The target is a DUF5678 domain-containing protein from Cytophagales, and the sequence shown may be just one domain of it.

Target sequence: MNTLTIDQIKAQYPDEWVLVGNPSLSGATVLGGIVIDHSKDKREIAYRQPNWRAQFQSAITVFTGDKPKNRKFWL

Starting antibody Fv, heavy and light chains: VH: QVQLVQSGAEVKKPGSSVKVSCKASGGSASNLNIIWVRQAPGQGLEWMGRIIDSLDYYNYAQKFQGRVTITADKSTTTAYMELSSLRSEDTAVYYCARGLSDDDPTRYEDWGQGTLVTVSS VL: DIQMTQSPSTLSASVGDRVTITCRASQSIGDNLAWYQQKPGKAPKLLIYKASSLQSGVPSRFSGSGSGTEFTLTISSLQPDDFATYYCQQGNNQTITFGQGTKLEIK

Here is the predicted structure of the unmutated complex.
């Protein structure tokens, strides 16, 4: 299993939820880790991966999509 | 000020499981950045694991990996710690503690009252 | 894992004394160190975070210093309420490790 940067994860799994094992963090910011699972539906990951802690000391679930921009005044 | 109220003392047999709850209330109680720490009689503090619920982040101490599960319920602002395959060495007071900042793992300022778990035949 | 070693294990002192407790990390943790006070039958109480920042409501006679691998908790003038066990805690790399504790006893 290969460690990927957060940018590589975003490129491989655009607009998805990704369960990342043994993530590298800087404060609250994810820098990368090992992709355990991914899905458009976060609940599917929780269902499929009830026991990820058997193989990984830590994990985080991240969304790779962009945050919505405020577009109130654009035509 | 956040208040952490833990579930009551339990007596368990070897081989069973225990689930301790930690309910946060008051102030900004919706932020569940929680560690679980235990203390055996006459012993020091021992970290078991951490959840940062807002990040969906979990981290387990290697000693307890495979036996401990930490969860949170945001709707009730409650964190849980479940320890399985109990043995006499697991007899301890179990604490939850909350940090306000997700970025500062040295500022666990709110502590529950502790839950005594006794494991005996 | 990062090991945290406190010294001394037990310290006897009188009211009014200046006392110092030391914590050593097995590798550099920057300033990612906390100090806690614990009395029998009670939960730990945070005193110092980020090595030297005083927690709100903690008396100013408590201070922390150090960075890297060597850290010190100082009580400038010991009060009766300060007889307790003290723990250091590191929080580097998302893991958490406590020192073994220092029991501060009345002389």
């Amino acid at each position: 299993m290969n460690t990927l940067t957060i940018d590589q994860i975003k490129a491989q799994y655009p607009d998805e939820w990704v369960l990342v094992g043994n993530p590298s963090l800087s404060g609250a910011t994810v820098l990368g880790g090992i992709v355990i699972d991914h899905s458009k539906d976060k609940r599917e990951i929780a269902y499929r991966q009830p026991n990820w802690r058997a193989q990984f000391q830590s994990a985080i679930t991240v969304f790779t999509g962009d945050k919505p921009k405020n577009r109130k005044f654009w035509l | 000020q956040v208040q952490l109220v833990q579930s009551g003392a339990e007596v368990k047999k070897p081989g069973s499981s225990v689930k301790v709850s930690c309910k946060a209330s008051g102030g900004s109680a919706s932020n569940l950045n929680i560690i679980w720490v235990r203390q055996a009689p006459g012993q020091g503090l021992e970290w078991m694991g951490r959840i940062i619920d807002s990040l969906d982040y979990y981290n387990y101490a290697q000693k307890f990996q495979g036996r401990v599960t930490i969860t949170a319920d945001k709707s009730t602002t409650t964190a849980y710690m479940e320890l399985s395959s109990l043995r006499s060495e697991d007899t301890a007071v179990y604490y939850c503690a909350r940090g306000l900042s997700d970025d500062d793992p040295t500022r666990y300022e709110d502590w529950g009252q502790g839950t005594l778990v006794t494991v005996s035949s | 894992d990062i090991q945290m070693t406190q010294s001394p294990s037990t310290l006897s002192a009188s009211v009014g004394d200046r006392v110092t407790i030391t914590c050593r990390a097995s590798q550099s943790i920057g300033d990612n160190l906390a100090w806690y006070q614990q009395k029998p039958g009670k939960a730990p109480k945070l005193l110092i975070y980020k090595a030297s920042s005083l927690q709100s409501g903690v008396p100013s006679r408590f201070s922390g210093s150090g960075s890297g691998t060597e850290f010190t908790l100082t009580i400038s003038s010991l009060q009766p309420d300060d007889f307790a066990t003290y723990y250091c805690q590191q929080g580097n790399n998302q893991t958490i490790t406590f020192g073994q504790g220092t029991k501060l006893e009345i002389k």

The target site includes strand residues L25 and S58 to T61, helical residues K42 and W52 to Q55, and loop residues P23, G27, A28, F56 and Q57. Numbering runs sequentially along each chain. All structures and binding effects here are computed, not measured.

## Mutant 1

What do heavy Y57D, Y58K and N59Y do? In CDR-H2, Y57 lies against target P23, L25, S58 and I60. Y58 meets target W52 and shares a backbone hydrogen bond with A59, while heavy N59 touches target S58.

Prediction: The mutant binds far worse, and no reliable binding position emerges. Putting charges where aromatic rings cover largely nonpolar surface is probably costly, though the mutations cannot be judged separately.

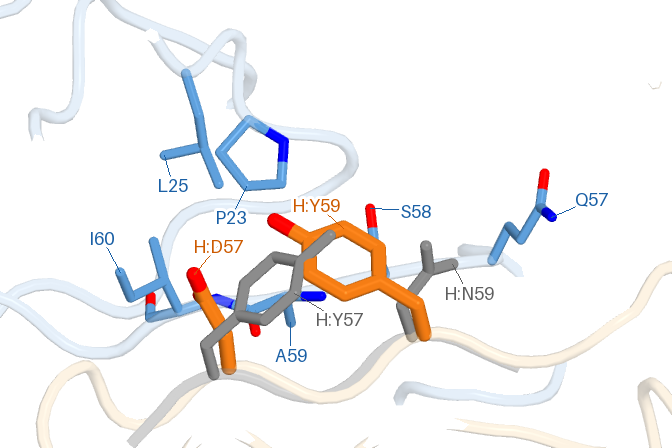
Heavy Y57D and N59Y are overlaid on the earlier pose near target P23, L25, S58 and I60, with old side chains gray, new ones orange and target residues blue. The close-ups each come from a single predicted structure, whose polar contacts are dashed; the text counts only contacts that most of the models share.

## Mutant 2

How does heavy Y58N fare alone, replacing the ring beside target W52?

Prediction: It is severely damaging, leaving the complex uncertain. Asparagine can still offer a backbone hydrogen bond to target A59, so the likely loss is the ring's packing against the tryptophan.

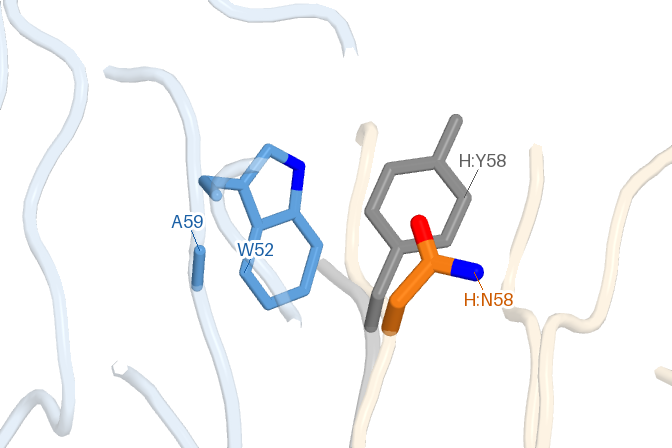
Heavy Y58N is shown with target W52 and A59.

## Mutant 3

What about heavy D56E, Y58H and N59Y? D56 forms a salt bridge with target K42 and both touches and pairs backbones with T61. The others meet target W52, A59 and S58.

Prediction: This mutant comes out far behind, with no dependable pose. Glutamate keeps the charge but is longer, and histidine is smaller and more polar than tyrosine, so either may fit poorly.

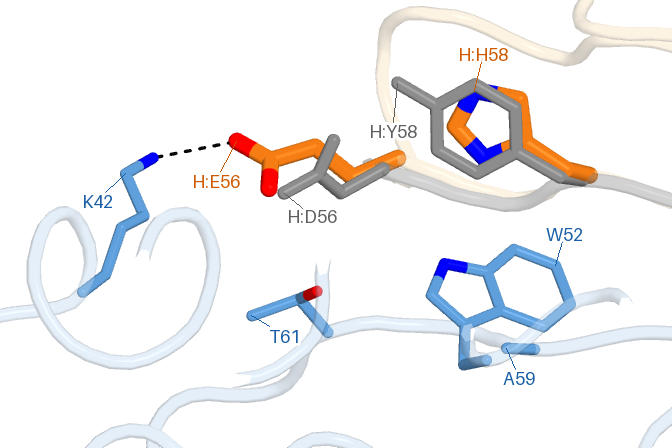
Heavy D56E and Y58H appear with target K42, W52, A59 and T61.

## Mutant 4

What follows from heavy Y58P, D102E and D103S? Y58 contacts target W52 and A59. In CDR-H3, D102 grazes target A28 and D103 hydrogen-bonds to its backbone.

Prediction: The set is expected to hurt greatly, and the antibody cannot be placed with confidence. Proline lacks both an aromatic ring and a backbone NH, which could suffice as an explanation.

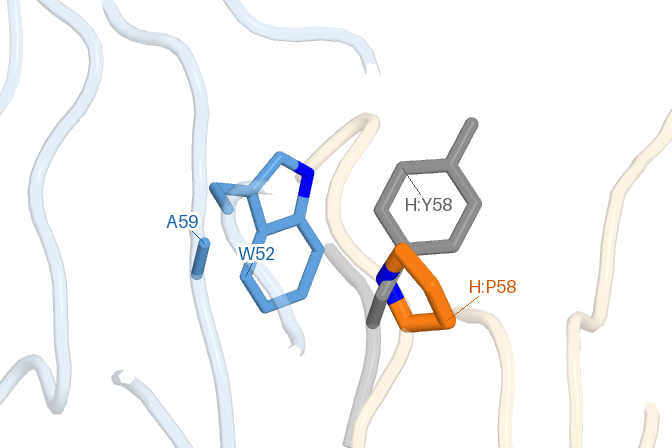
Heavy Y58P is overlaid on the earlier pose beside target W52 and A59.

## Mutant 5

How do heavy L55Y, D56P and Y57D perform? L55 rests on target A28, D56 engages K42 and T61, and Y57 covers the patch around I60.

Prediction: They are far inferior by the computed score, with no clear binding arrangement. Proline cannot keep the salt bridge and may distort the backbone pairing, while aspartate probably suits the nonpolar patch badly.

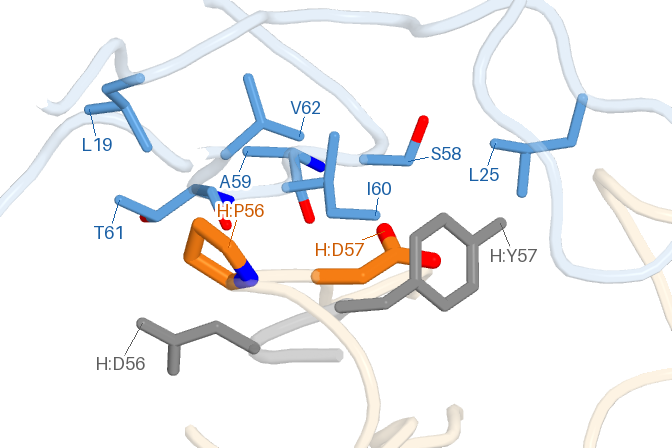
Heavy Y57D and D56P are overlaid on the earlier pose near target L25, I60 and T61.

## Mutant 6

Does light D31N matter? This CDR-L1 aspartate makes no lasting contact with the target.

Prediction: It is tolerated, with about the same result, and is not carried forward. Asparagine also stays clear of the target, suggesting that this charge matters little.

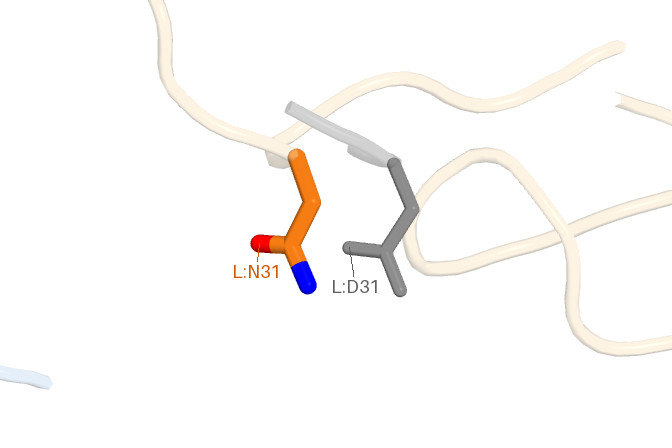
Light D31N is shown, with no target residue close enough to draw.

## Mutant 7

What happens with heavy L100V plus light N93W and Q94K? Of the original residues, only light Q94 in CDR-L3 consistently touches the target, at L25.

Prediction: The mutant binds better and becomes the best design so far. Light W93 lies against target L25 and G27 and hydrogen-bonds to the G27 backbone, while light K94 and heavy V100 make no persistent contact. Heavy Y60 gains a hydrogen bond to target R53 as heavy T69 loses one, and heavy Q62 meets target Q57. The broad tryptophan ring plausibly helps by covering the leucine and exposed glycine, but its contribution is not isolated.

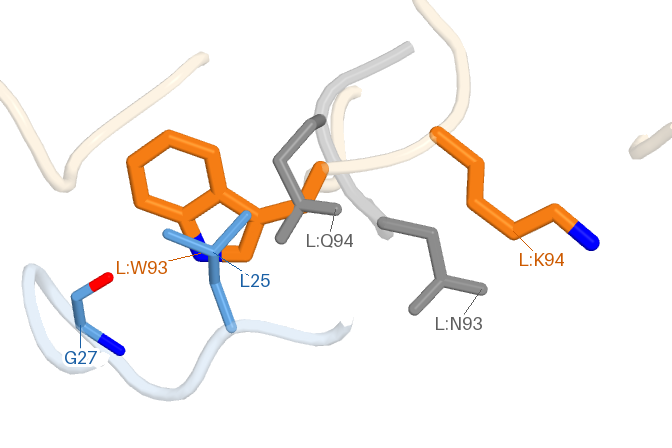
Light N93W and Q94K appear with target L25 and G27.

## Mutant 8

What is the effect of heavy S28G and N33D with light D31N? These CDR-H1 and CDR-L1 residues have no regular target partners.

Prediction: The combination is very damaging. The replacements also stay off the target, and heavy Q62 loses contact with target Q57, which hardly explains so large a drop. Since light D31N was tolerated earlier, the heavy mutations may be disturbing loop shape.

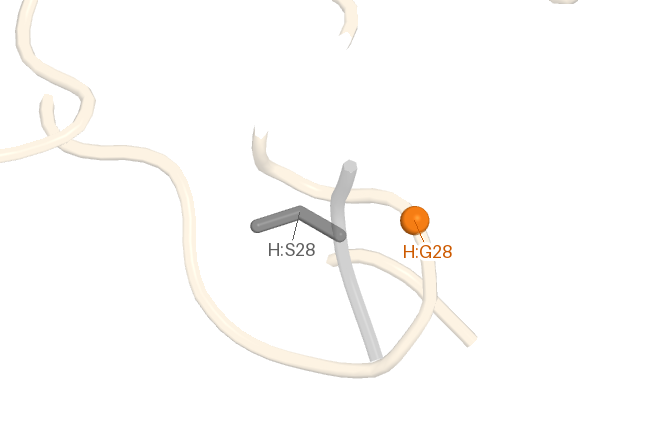
Heavy S28G is shown, with no target residue in drawing range.

## Mutant 9

How do heavy Y57G, Y58F and N59Q compare with the best design so far? The originals span target P23, L25, W52 and S58 to I60.

Prediction: They come out far behind. Heavy F58 and Q59 preserve their predecessors' contacts, but G57 only brushes target A59 and I60. Heavy L55 shifts onto target I60 and takes over bonding to T61 from heavy D56, among other rearrangements. Losing the ring at heavy 57 seems the likeliest cause.

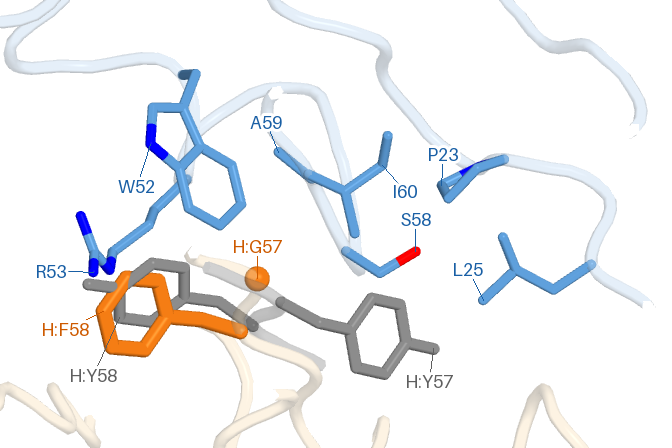
Heavy Y58F and Y57G are shown with target P23, L25, W52 and I60.

## Mutant 10

What do heavy D56S, Y57N and Y58F bring? The starting residues engage target K42 and T61, the patch around I60, and W52 and A59, respectively.

Prediction: Binding is expected to be much worse, and no trustworthy pose is found. Retaining a ring at heavy 58 apparently cannot make up for losing the neighboring charge and ring.

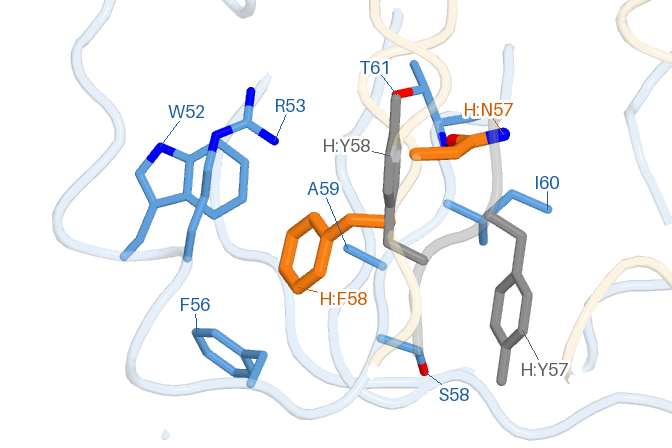
Heavy Y58F and Y57N appear with target W52, S58, A59 and I60.

## Mutant 11

What does heavy I52V do? This CDR-H2 isoleucine has no sustained contact with the target.

Prediction: It is advantageous, and is kept in the new best design so far. Valine makes no lasting contact either, so the interface offers no direct explanation. A smaller side chain may let the loop settle more favorably.

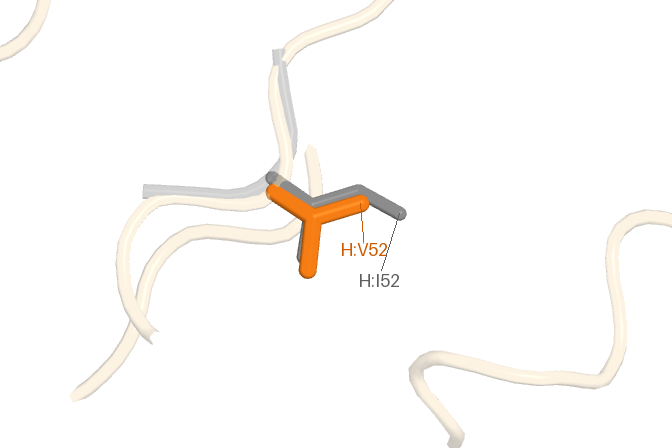
Heavy I52V is shown, with no target residue near enough to include.

## Mutant 12

How do heavy D56N, Y57T and Y58V fare? D56 holds target K42 and T61, Y57 now touches P23, S58 and I60, and Y58 meets W52 and A59.

Prediction: The mutant binds far worse, with its placement unresolved. Threonine and valine are common in strands, but probably cannot fill the space of the rings, and asparagine gives up the salt bridge.

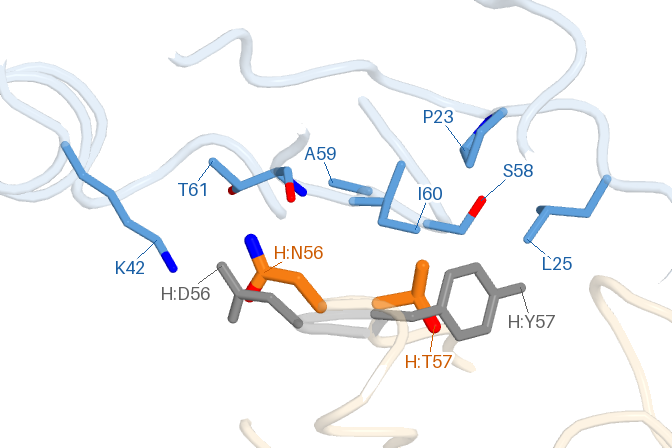
Heavy Y57T and D56N are overlaid on the earlier pose near target P23, K42, I60 and T61.

## Mutant 13

What comes of heavy Y108R with light N92T and W93N? Only light W93 consistently reaches the target, covering L25 and G27 and bonding to the G27 backbone.

Prediction: The set is expected to hurt. Light N93 touches target L25 but loses G27, and the other replacements make no stable contact. This supports a role for tryptophan, although the accompanying mutations could contribute.

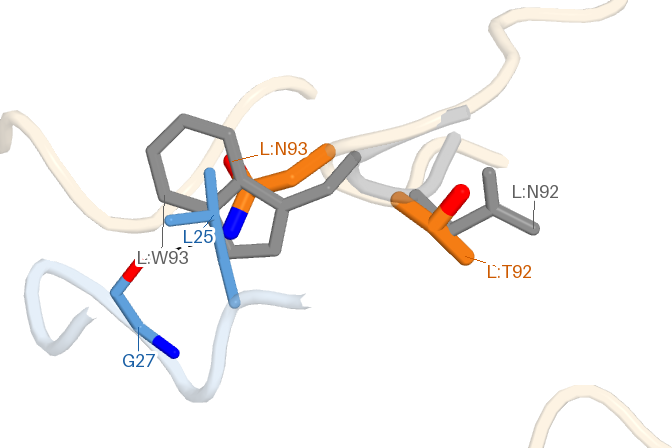
Light W93N and N92T are shown with target L25 and G27.

## Mutant 14

What about heavy G99L, D102A and Y108L? None of these CDR-H3 residues keeps in contact with the target in the best design so far.

Prediction: This mutant is superior by the computed score, and all its mutations carry forward. The new residues also lack lasting target contacts, leaving the gain unexplained. Together they may steady the loop.

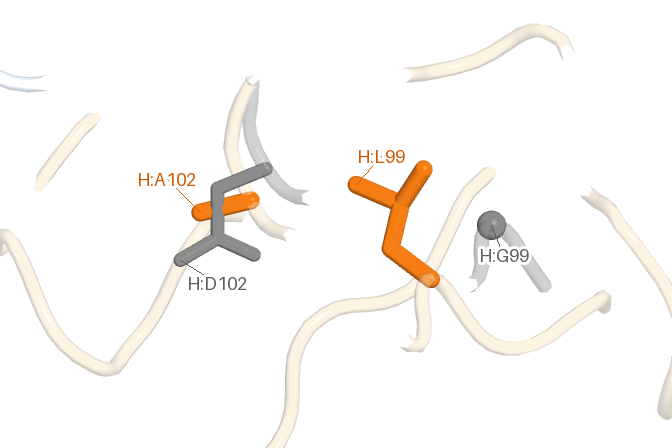
Heavy G99L and D102A are shown, with no target residue close enough to appear.

## Mutant 15

What results from heavy L55E, D56N and D103Y? L55 touches target A28, D56 pairs with K42 and the T61 backbone, and D103 now rests against G27.

Prediction: The mutations are highly damaging, and no convincing pose remains. Losing the salt bridge and placing a charge beside nonpolar target A28 are plausible causes, as is crowding by tyrosine.

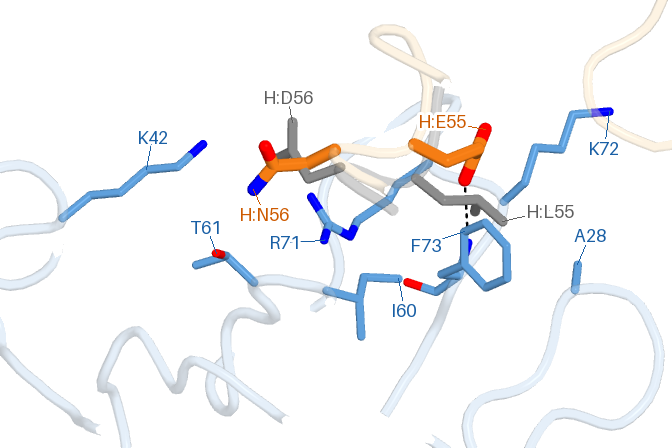
Heavy D56N and L55E appear with target A28, K42, I60 and T61.

## The resulting design

Mutant 14 is the best overall, carrying heavy I52V, G99L, L100V, D102A and Y108L with light N93W and Q94K. It is predicted to bind far better than the start, with a confidently modelled interface.

Final sequences: VH: QVQLVQSGAEVKKPGSSVKVSCKASGGSASNLNIIWVRQAPGQGLEWMGRIVDSLDYYNYAQKFQGRVTITADKSTTTAYMELSSLRSEDTAVYYCARLVSADDPTRLEDWGQGTLVTVSS VL: DIQMTQSPSTLSASVGDRVTITCRASQSIGDNLAWYQQKPGKAPKLLIYKASSLQSGVPSRFSGSGSGTEFTLTISSLQPDDFATYYCQQGNWKTITFGQGTKLEIK

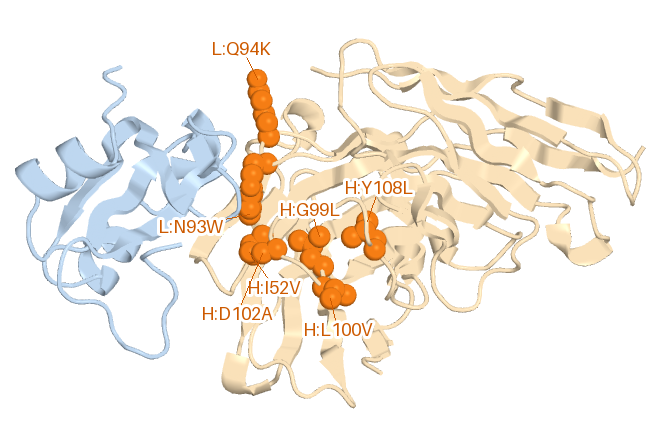
The whole complex shows the target in pale blue, the binder in pale orange and side chains that differ from the start as orange spheres.

## What this target wants

The predictions favor a heavy CDR-H2 that pairs backbones with the target strand at A59 and T61. They favor aspartate at heavy 56 for target K42, tyrosine at heavy 57 over P23, S58 and I60, and tyrosine at heavy 58 against W52. Only heavy 58 is tested alone among these; phenylalanine there can keep the contacts, but appears only in much poorer mutants.

Around this core, heavy L55 supplies nonpolar contact with target A28, heavy N59 meets S58, and heavy D103 touches G27. Heavy framework residues Y60, Q62, Q65 and T69 add packing and hydrogen bonds around target W52 to Q57. At light 93, the predictions lean toward tryptophan covering target L25 and G27.

The main things to avoid are small, charged or proline replacements for the CDR-H2 tyrosines and loss of the neighboring aspartate. Positions away from the target also deserve care: valine at heavy 52 and the combined CDR-H3 mutations improve predicted binding, whereas the set containing heavy S28G and N33D sharply worsens it.